The starting design is a 93-residue helical minibinder that rests its second and third helices against an antitoxin from Hymenobacter. The structures and binding outcomes that follow are all computed predictions, and none has been measured.

Target sequence: MTAIRKTPVATMVELMGGGNVIPQLVHNELDLLMVAVKGLSVQAVRTLQRRMQFSNKEISELLAISESTLARREQNKRALTRDEAEKTIQLSAVMAKGLEVFEEEDDFRHWLETDNVALGGIRPKDLLTSAIGRDQVRDLLGRIQYGIYS

Starting design: VTFDELEALAEEIDNESVRRGLAYLVEKVRREIAAQRPAGASRAARRRFAERLRRLLRYFFASALPPGDDPDAETIREIFRRLFEAVDRFERE

Predicted structure:
Amino acid sequence: MTAIRKTPVATMVELMGGGNVIPQLVHNELDLLMVAVKGLSVQAVRTLQRRMQFSNKEISELLAISESTLARREQNKRALTRDEAEKTIQLSAVMAKGLEVFEEEDDFRHWLETDNVALGGIRPKDLLTSAIGRDQVRDLLGRIQYGIYS
Amino acid sequence: VTFDELEALAEEIDNESVRRGLAYLVEKVRREIAAQRPAGASRAARRRFAERLRRLLRYFFASALPPGDDPDAETIREIFRRLFEAVDRFERE
């Protein structure tokens, strides 16, 4: 079957670097939670950062980790903490939803950076620093996908 | 109105993030219509393309509409009105 679309979880794994970065078998989001427990590589963050074109400052703010700490863990090949890994996984879920909704990645990236009245007049990107904010952005993307606004 | 005029209108937007988002949309619509204008496009193909552009505009339109008393509100509405008109005109041609 050559026309099967990737599942949301498969897209999340790809955004985080695929099998080279996450060698565990992942069928669902619960499997990703187990990856977080066992230790998700900093390379998952860096792959997501490159794909979404986040600056070092931006990814640092999104994960609540200083730029120097993140760089040091990468250099020393240490895993993310569980909290950092969970934030990375949650962020990848938002990005996977955005890529499902928008036909082109550039459209999604510009949408993330444009103040949004449905989110109280701030950029969707600025809500991604919290679990509640990530949920609100996912919900808005869902409403956009099905033509339901506010 | 021309796309150059729409770009100039977008530059009048005070809110920087909205200004950049609208400038992106103006250029996107300009570029996409220019790419599809060659003679021979079927009516069905033009309709599908126009609907895709309308969806994109609606995604940002819900995002970019400030309250009625915002100083940018009328300019933003005018830009979107003209962008939808450009897509409508393309479909009719």

On binder helix 2, Y24 lies across target D106, D107 and H110, K28 forms salt bridges with target E104 and D107, and S17 joins the nearby loop residue N15 in hydrogen bonding to target D115. On helix 3, L56, Y59 and F60 cover a largely nonpolar patch that includes target V101, F102, W111 and I144, flanked by polar contacts from R52 and S63. Each candidate is compared with the baseline, the best design up to that point.

## Candidate 1

Swapped into the baseline, Y24N, L56S and F60N impair predicted binding. The binder shifts to a different pose. Its N24 only grazes target G120 and G121, S56 leaves target F102 and D107, and N60 trades ring contacts with target H110 and W111 for hydrogen bonds to the backbone of D115 and V117. Small polar groups apparently cannot replace the surface that the larger side chains bury.

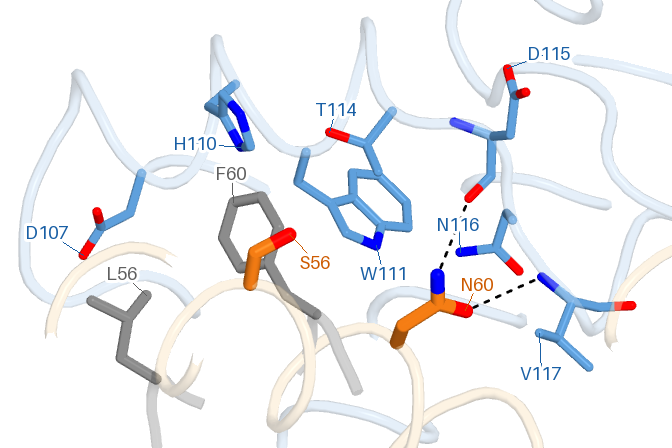
F60N and L56S near target D107, H110, W111 and T114 to V117, with old side chains gray, new ones orange and target residues blue. Here and below, any dashes link polar atoms that lie close in one sampled model; the text counts only contacts that most of the models share.

## Candidate 2

Carrying Y24R, R58Y and P66I, the binder is predicted to underperform the baseline by a wide margin. No reliable pose emerges. Binder R58 and P66 only brush the target in the baseline, so suspicion falls on position 24: arginine suits the acidic neighborhood in charge, but lacks the ring that lies against target H110.

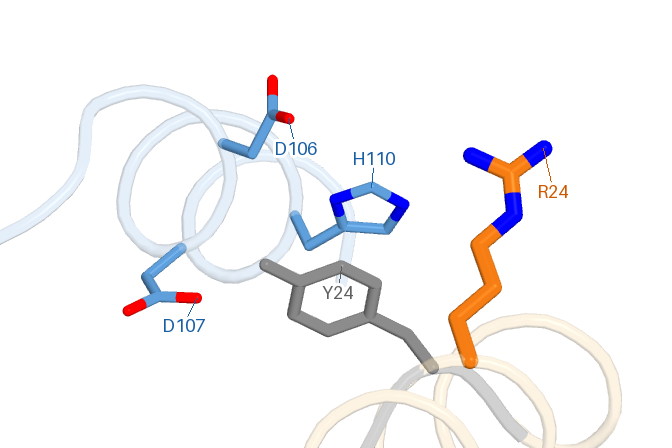
Y24R overlaid on the baseline pose, beside target D106, D107 and H110.

## Candidate 3

S17H, Y24E and R52D are worth a look because they severely impair predicted binding. The model cannot place this binder with confidence. In the baseline pose, E24 would face target D106 and D107, and D52 would face R52's salt-bridge partner, target E103. Charge repulsion is a plausible cause, and the S17 hydroxyl that bonds to target D115 is also gone.

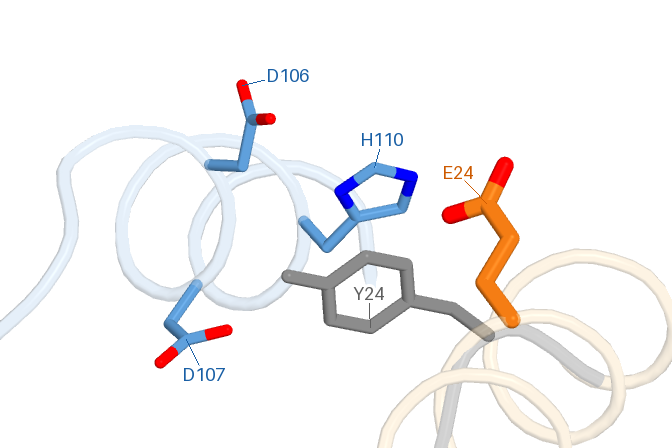
Y24E overlaid on the baseline pose, beside target D106, D107 and H110.

## Candidate 4

As the model sees it, D14R, S17T and R89A are a gain for binding. Binder T17 keeps serine's hydrogen bonds to target D115 and, with its extra methyl group, also nestles against D115 and R123. Positions 14 and 89 make no lasting target contact before or after. Threonine offers the most visible explanation, although it is not tested alone. All three substitutions enter the baseline.

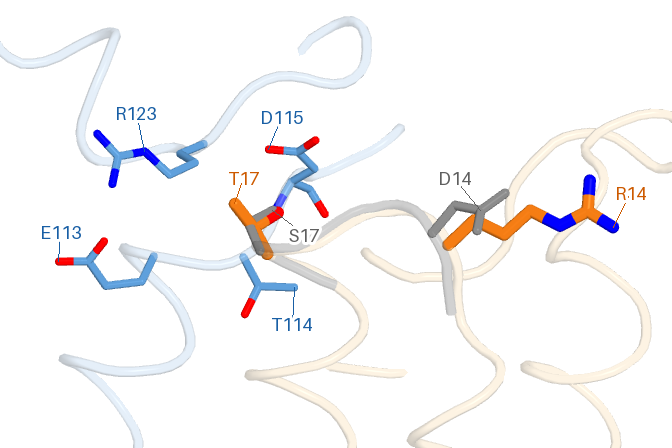
S17T and D14R with target E113, T114, D115 and R123.

## Candidate 5

Given Y24G, E32R and A62Y, predicted binding drops steeply. No dependable pose remains to inspect. Glycine removes the tyrosine's packing and its hydrogen bonds to target D107, while Y62 adds bulk where alanine meets target Y149. E32R should relieve a like-charge pairing with target E104, but any such benefit is hidden.

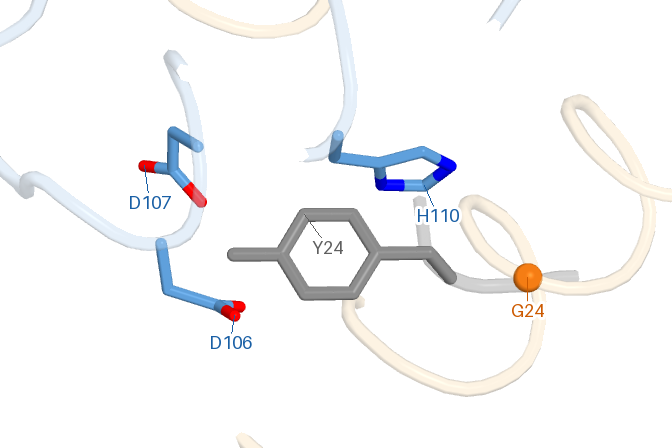
Y24G beside target D106, D107 and H110.

## Candidate 6

After K28Y, L56F and L65V, the predicted affinity is much lower. The binder's placement becomes uncertain. Tyrosine cannot keep K28's salt bridges to target E104 and D107, and phenylalanine may fit poorly where leucine meets target F102 and D107. Binder L65 has only a glancing contact with target V117 to lose.

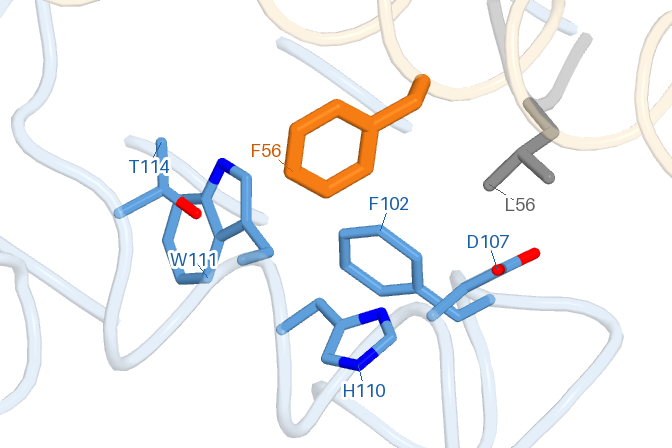
L56F among target F102, D107, H110, W111 and T114.

## Candidate 7

Introducing N15L, K28G and R58E greatly weakens modelled binding. The complex has no trustworthy arrangement. Leucine cannot make N15's side-chain hydrogen bond to target D115, and glycine abandons K28's salt bridges. Together with R58E, this removes positive charge from a binder facing an acidic site, which probably adds to the cost.

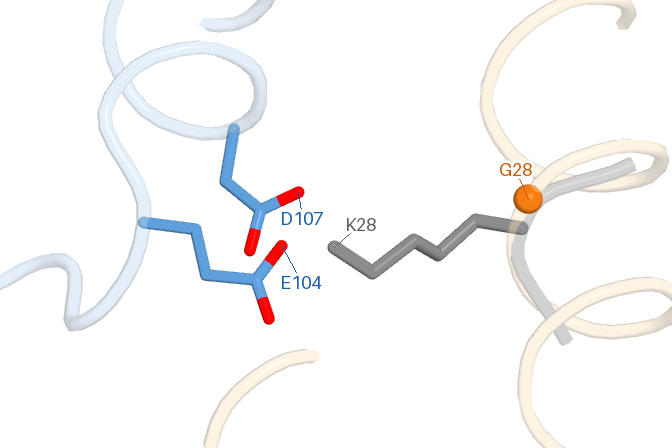
K28G overlaid on the baseline pose, beside target E104 and D107.

## Candidate 8

The binder with V18K, A62G and S63L falls far short of the baseline in predicted binding. Its pose is unresolved. In the baseline, binder S63 comes close enough to target V117 for a hydrogen bond between backbones, an approach that leucine might obstruct. Glycine also gives up A62's contact with target Y149, and lysine replaces a valine that skims target T114 and D115.

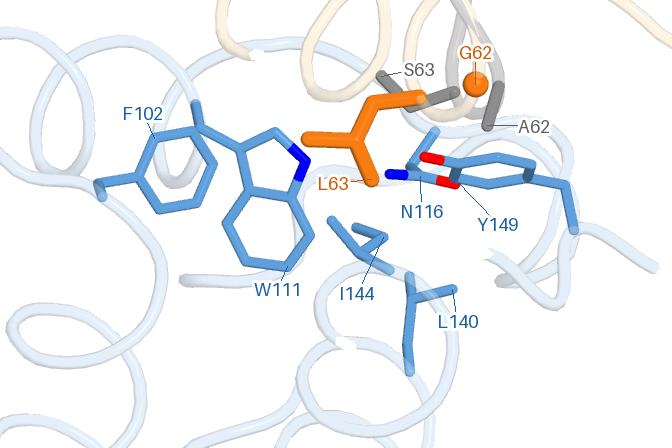
S63L and A62G overlaid on the baseline pose, with target F102, W111, N116, L140, I144 and Y149.

## Candidate 9

Y24F, L56I and Y59E merit attention because they sharply reduce predicted binding. The model settles on no convincing pose. Y24F removes the hydroxyl available to target D107, and L56I alters the shape presented to target F102. Y59E is the most drastic chemically, offering a charge to the nonpolar V101, F102 and I144 of the target, so the milder pair cannot be judged separately.

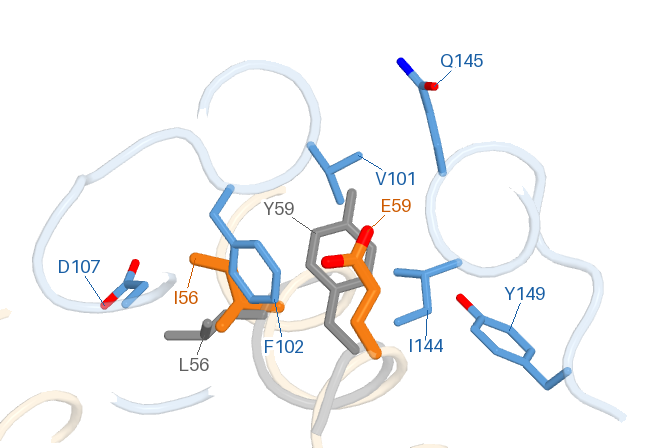
Y59E and L56I overlaid on the baseline pose, with target V101, F102, D107, I144, Q145 and Y149.

## Candidate 10

By the model's reckoning, D4E, G21A and P38A are a gain for binding. Binder G21 hardly reaches target T114, whereas A21 sits against it, and binder T17 now leans on T114 instead of R123. The added methyl group probably fills a small gap. Positions 4 and 38 have no persistent target contact, though replacing glycine and proline with alanine may also steady helix 2. All three substitutions are carried forward.

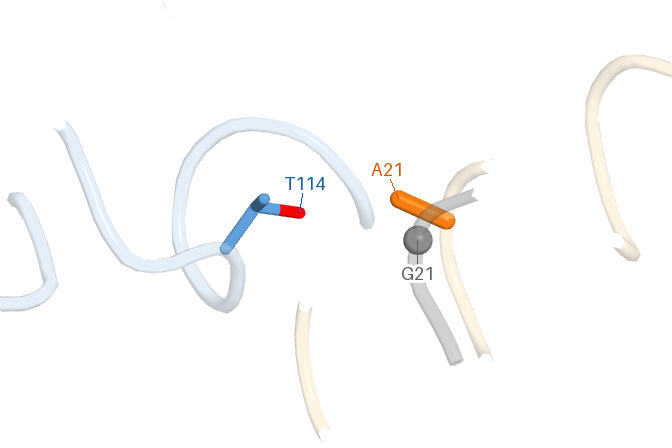
G21A beside target T114.

## Candidate 11

With N15H, R52Y and L56M, computed binding drops a long way. Binder H15 loses the hydrogen bond to target D115, and M56 keeps contact with target D107 but loses F102. Binder Y52 rests against target F102 and E103 and hydrogen bonds to D107, but forfeits the salt bridge to E103. The new contacts seem poor compensation for the old.

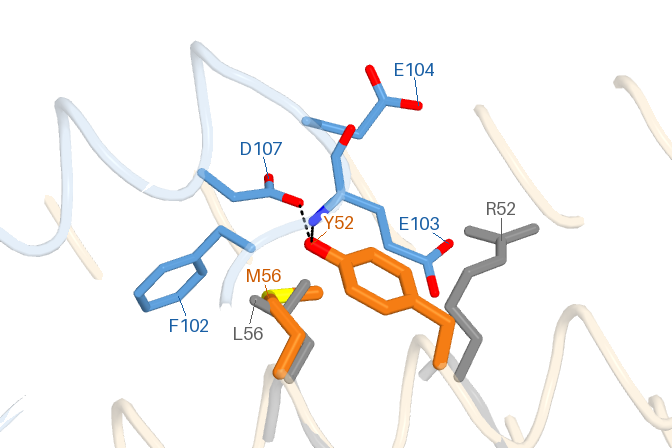
R52Y and L56M with target F102, E103, E104 and D107.

## Candidate 12

After N15V, R58I and P66V, the expected affinity is far lower. Binder V15 touches target D115 without hydrogen bonding, I58 gains contact with target Y149, and V66 skims target V117 much as proline does. Replacing a polar partner of aspartate with a nonpolar one is a likely cost, but the contacts alone hardly explain so large a fall.

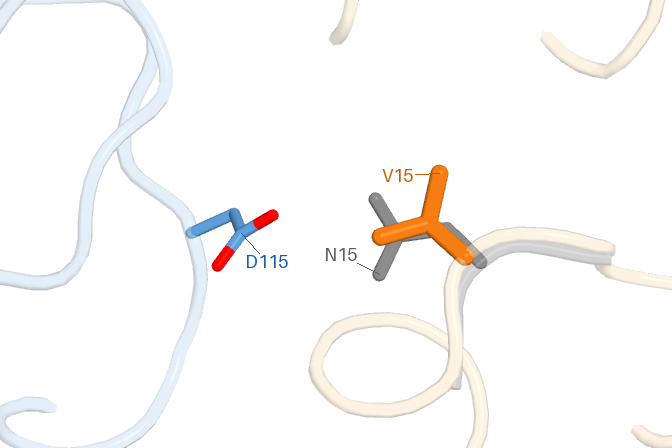
N15V beside target D115.

## Candidate 13

Placed in the baseline, L56N and L65A badly impair predicted binding. No pose can be assigned with confidence. Asparagine is near leucine in size but polar, and so a poor partner for the ring of target F102. Binder L65 lies at the fringe of the interface, making L56N the likelier cause, though an effect of L65A on the fold remains possible.

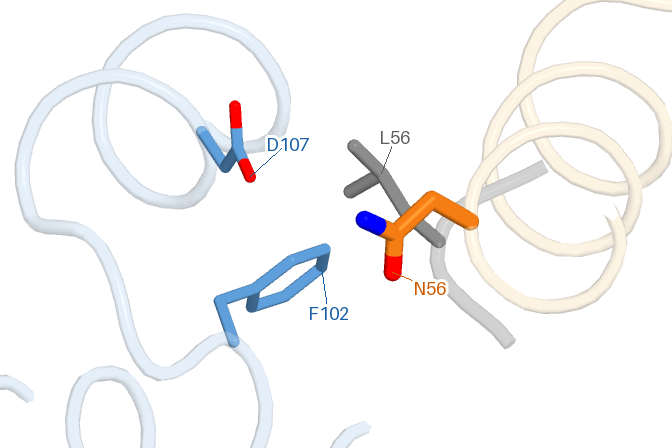
L56N beside target F102 and D107.

## Candidate 14

Bearing N15R, L56Y and P66I, the binder is predicted to trail the baseline by far. Its position on the target is doubtful. Arginine could in principle pair with target D115, but is much longer than asparagine, and P66I frees a constrained loop. With small, large, polar and nonpolar replacements all appearing in weaker candidates, position 56 may need leucine's particular shape against target F102.

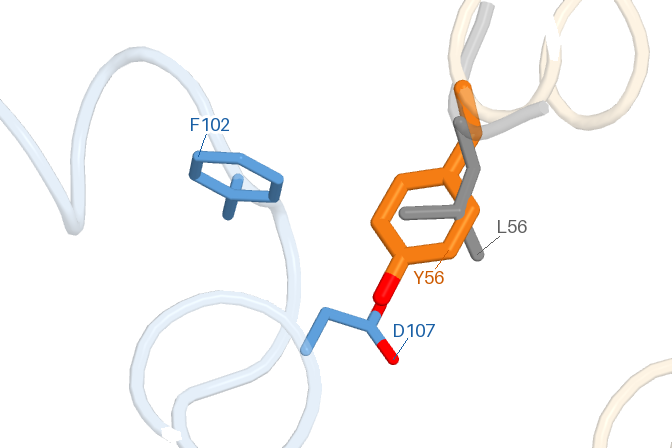
L56Y overlaid on the baseline pose, beside target F102 and D107.

## Candidate 15

Y24N, Y59W and S63F deserve a look because they cut predicted binding heavily. The model finds no secure placement. Asparagine lacks Y24's broad surface for target D106, D107 and H110. Tryptophan enlarges the ring facing target V101, F102 and I144, and phenylalanine may crowd the close approach to target V117.

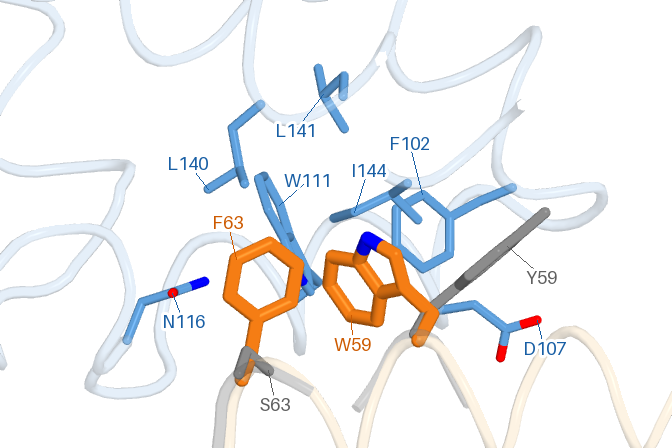
Y59W and S63F overlaid on the baseline pose, with target F102, D107, W111, N116, L140, L141 and I144.

## Candidate 16

In the model's view, V1S and A64V are a gain for binding. Binder A64 lightly touches target D115, and V64 extends that light touch to T114 and V117. Position 1 has no stable target contact either way. Valine may fill the rim a little better, but such faint contacts do not establish the cause. Both substitutions are kept.

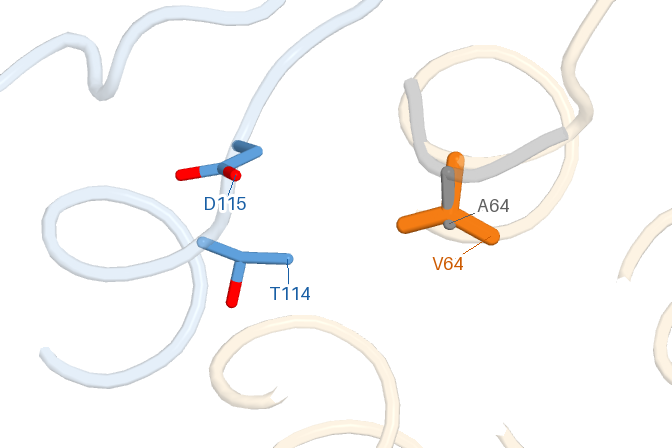
A64V beside target T114 and D115.

## What the target wants

The best design is candidate 16, which combines V1S, D4E, D14R, S17T, G21A, P38A, A64V and R89A. It has a confidently modelled interface and is predicted to bind far better than the start.

Final design: STFEELEALAEEIRNETVRRALAYLVEKVRREIAAQRAAGASRAARRRFAERLRRLLRYFFASVLPPGDDPDAETIREIFRRLFEAVDAFERE

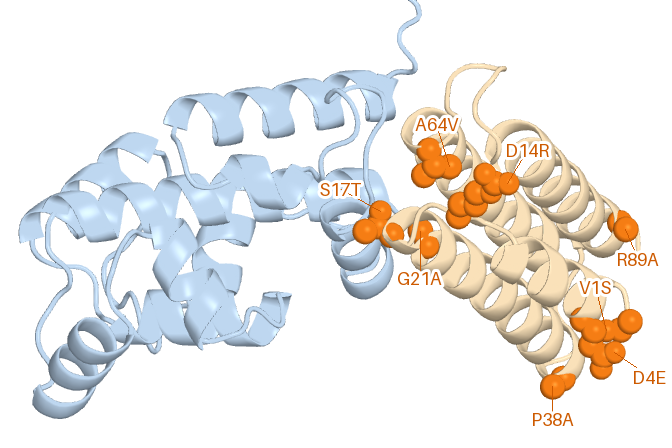
The whole final complex, with the target pale blue, the binder pale orange and side chains that differ from the start as orange spheres.

The predictions favor a nonpolar center of well-matched shapes: binder L56 against target F102, Y59 against V101, F102 and I144, and F60 against F102, H110 and W111. Beside it, binder Y24 supplies both a ring for target H110 and hydrogen bonding to D107. The acidic edge favors positive partners, with binder K28 pairing with target E104 and D107 and, in the final design, R52 with E104 and R55 with E103.

Along the target loop from T114 to V117, the predictions favor compact side chains. Binder N15, T17 and S63 provide hydrogen bonds, while T17, A21 and V64 add modest nonpolar surface. They disfavor acids facing the acidic edge, polar or resized residues in the center, bulk at position 63 and the loss of N15, Y24 or K28. Because every candidate combines substitutions, these preferences are inferences from the pattern as a whole.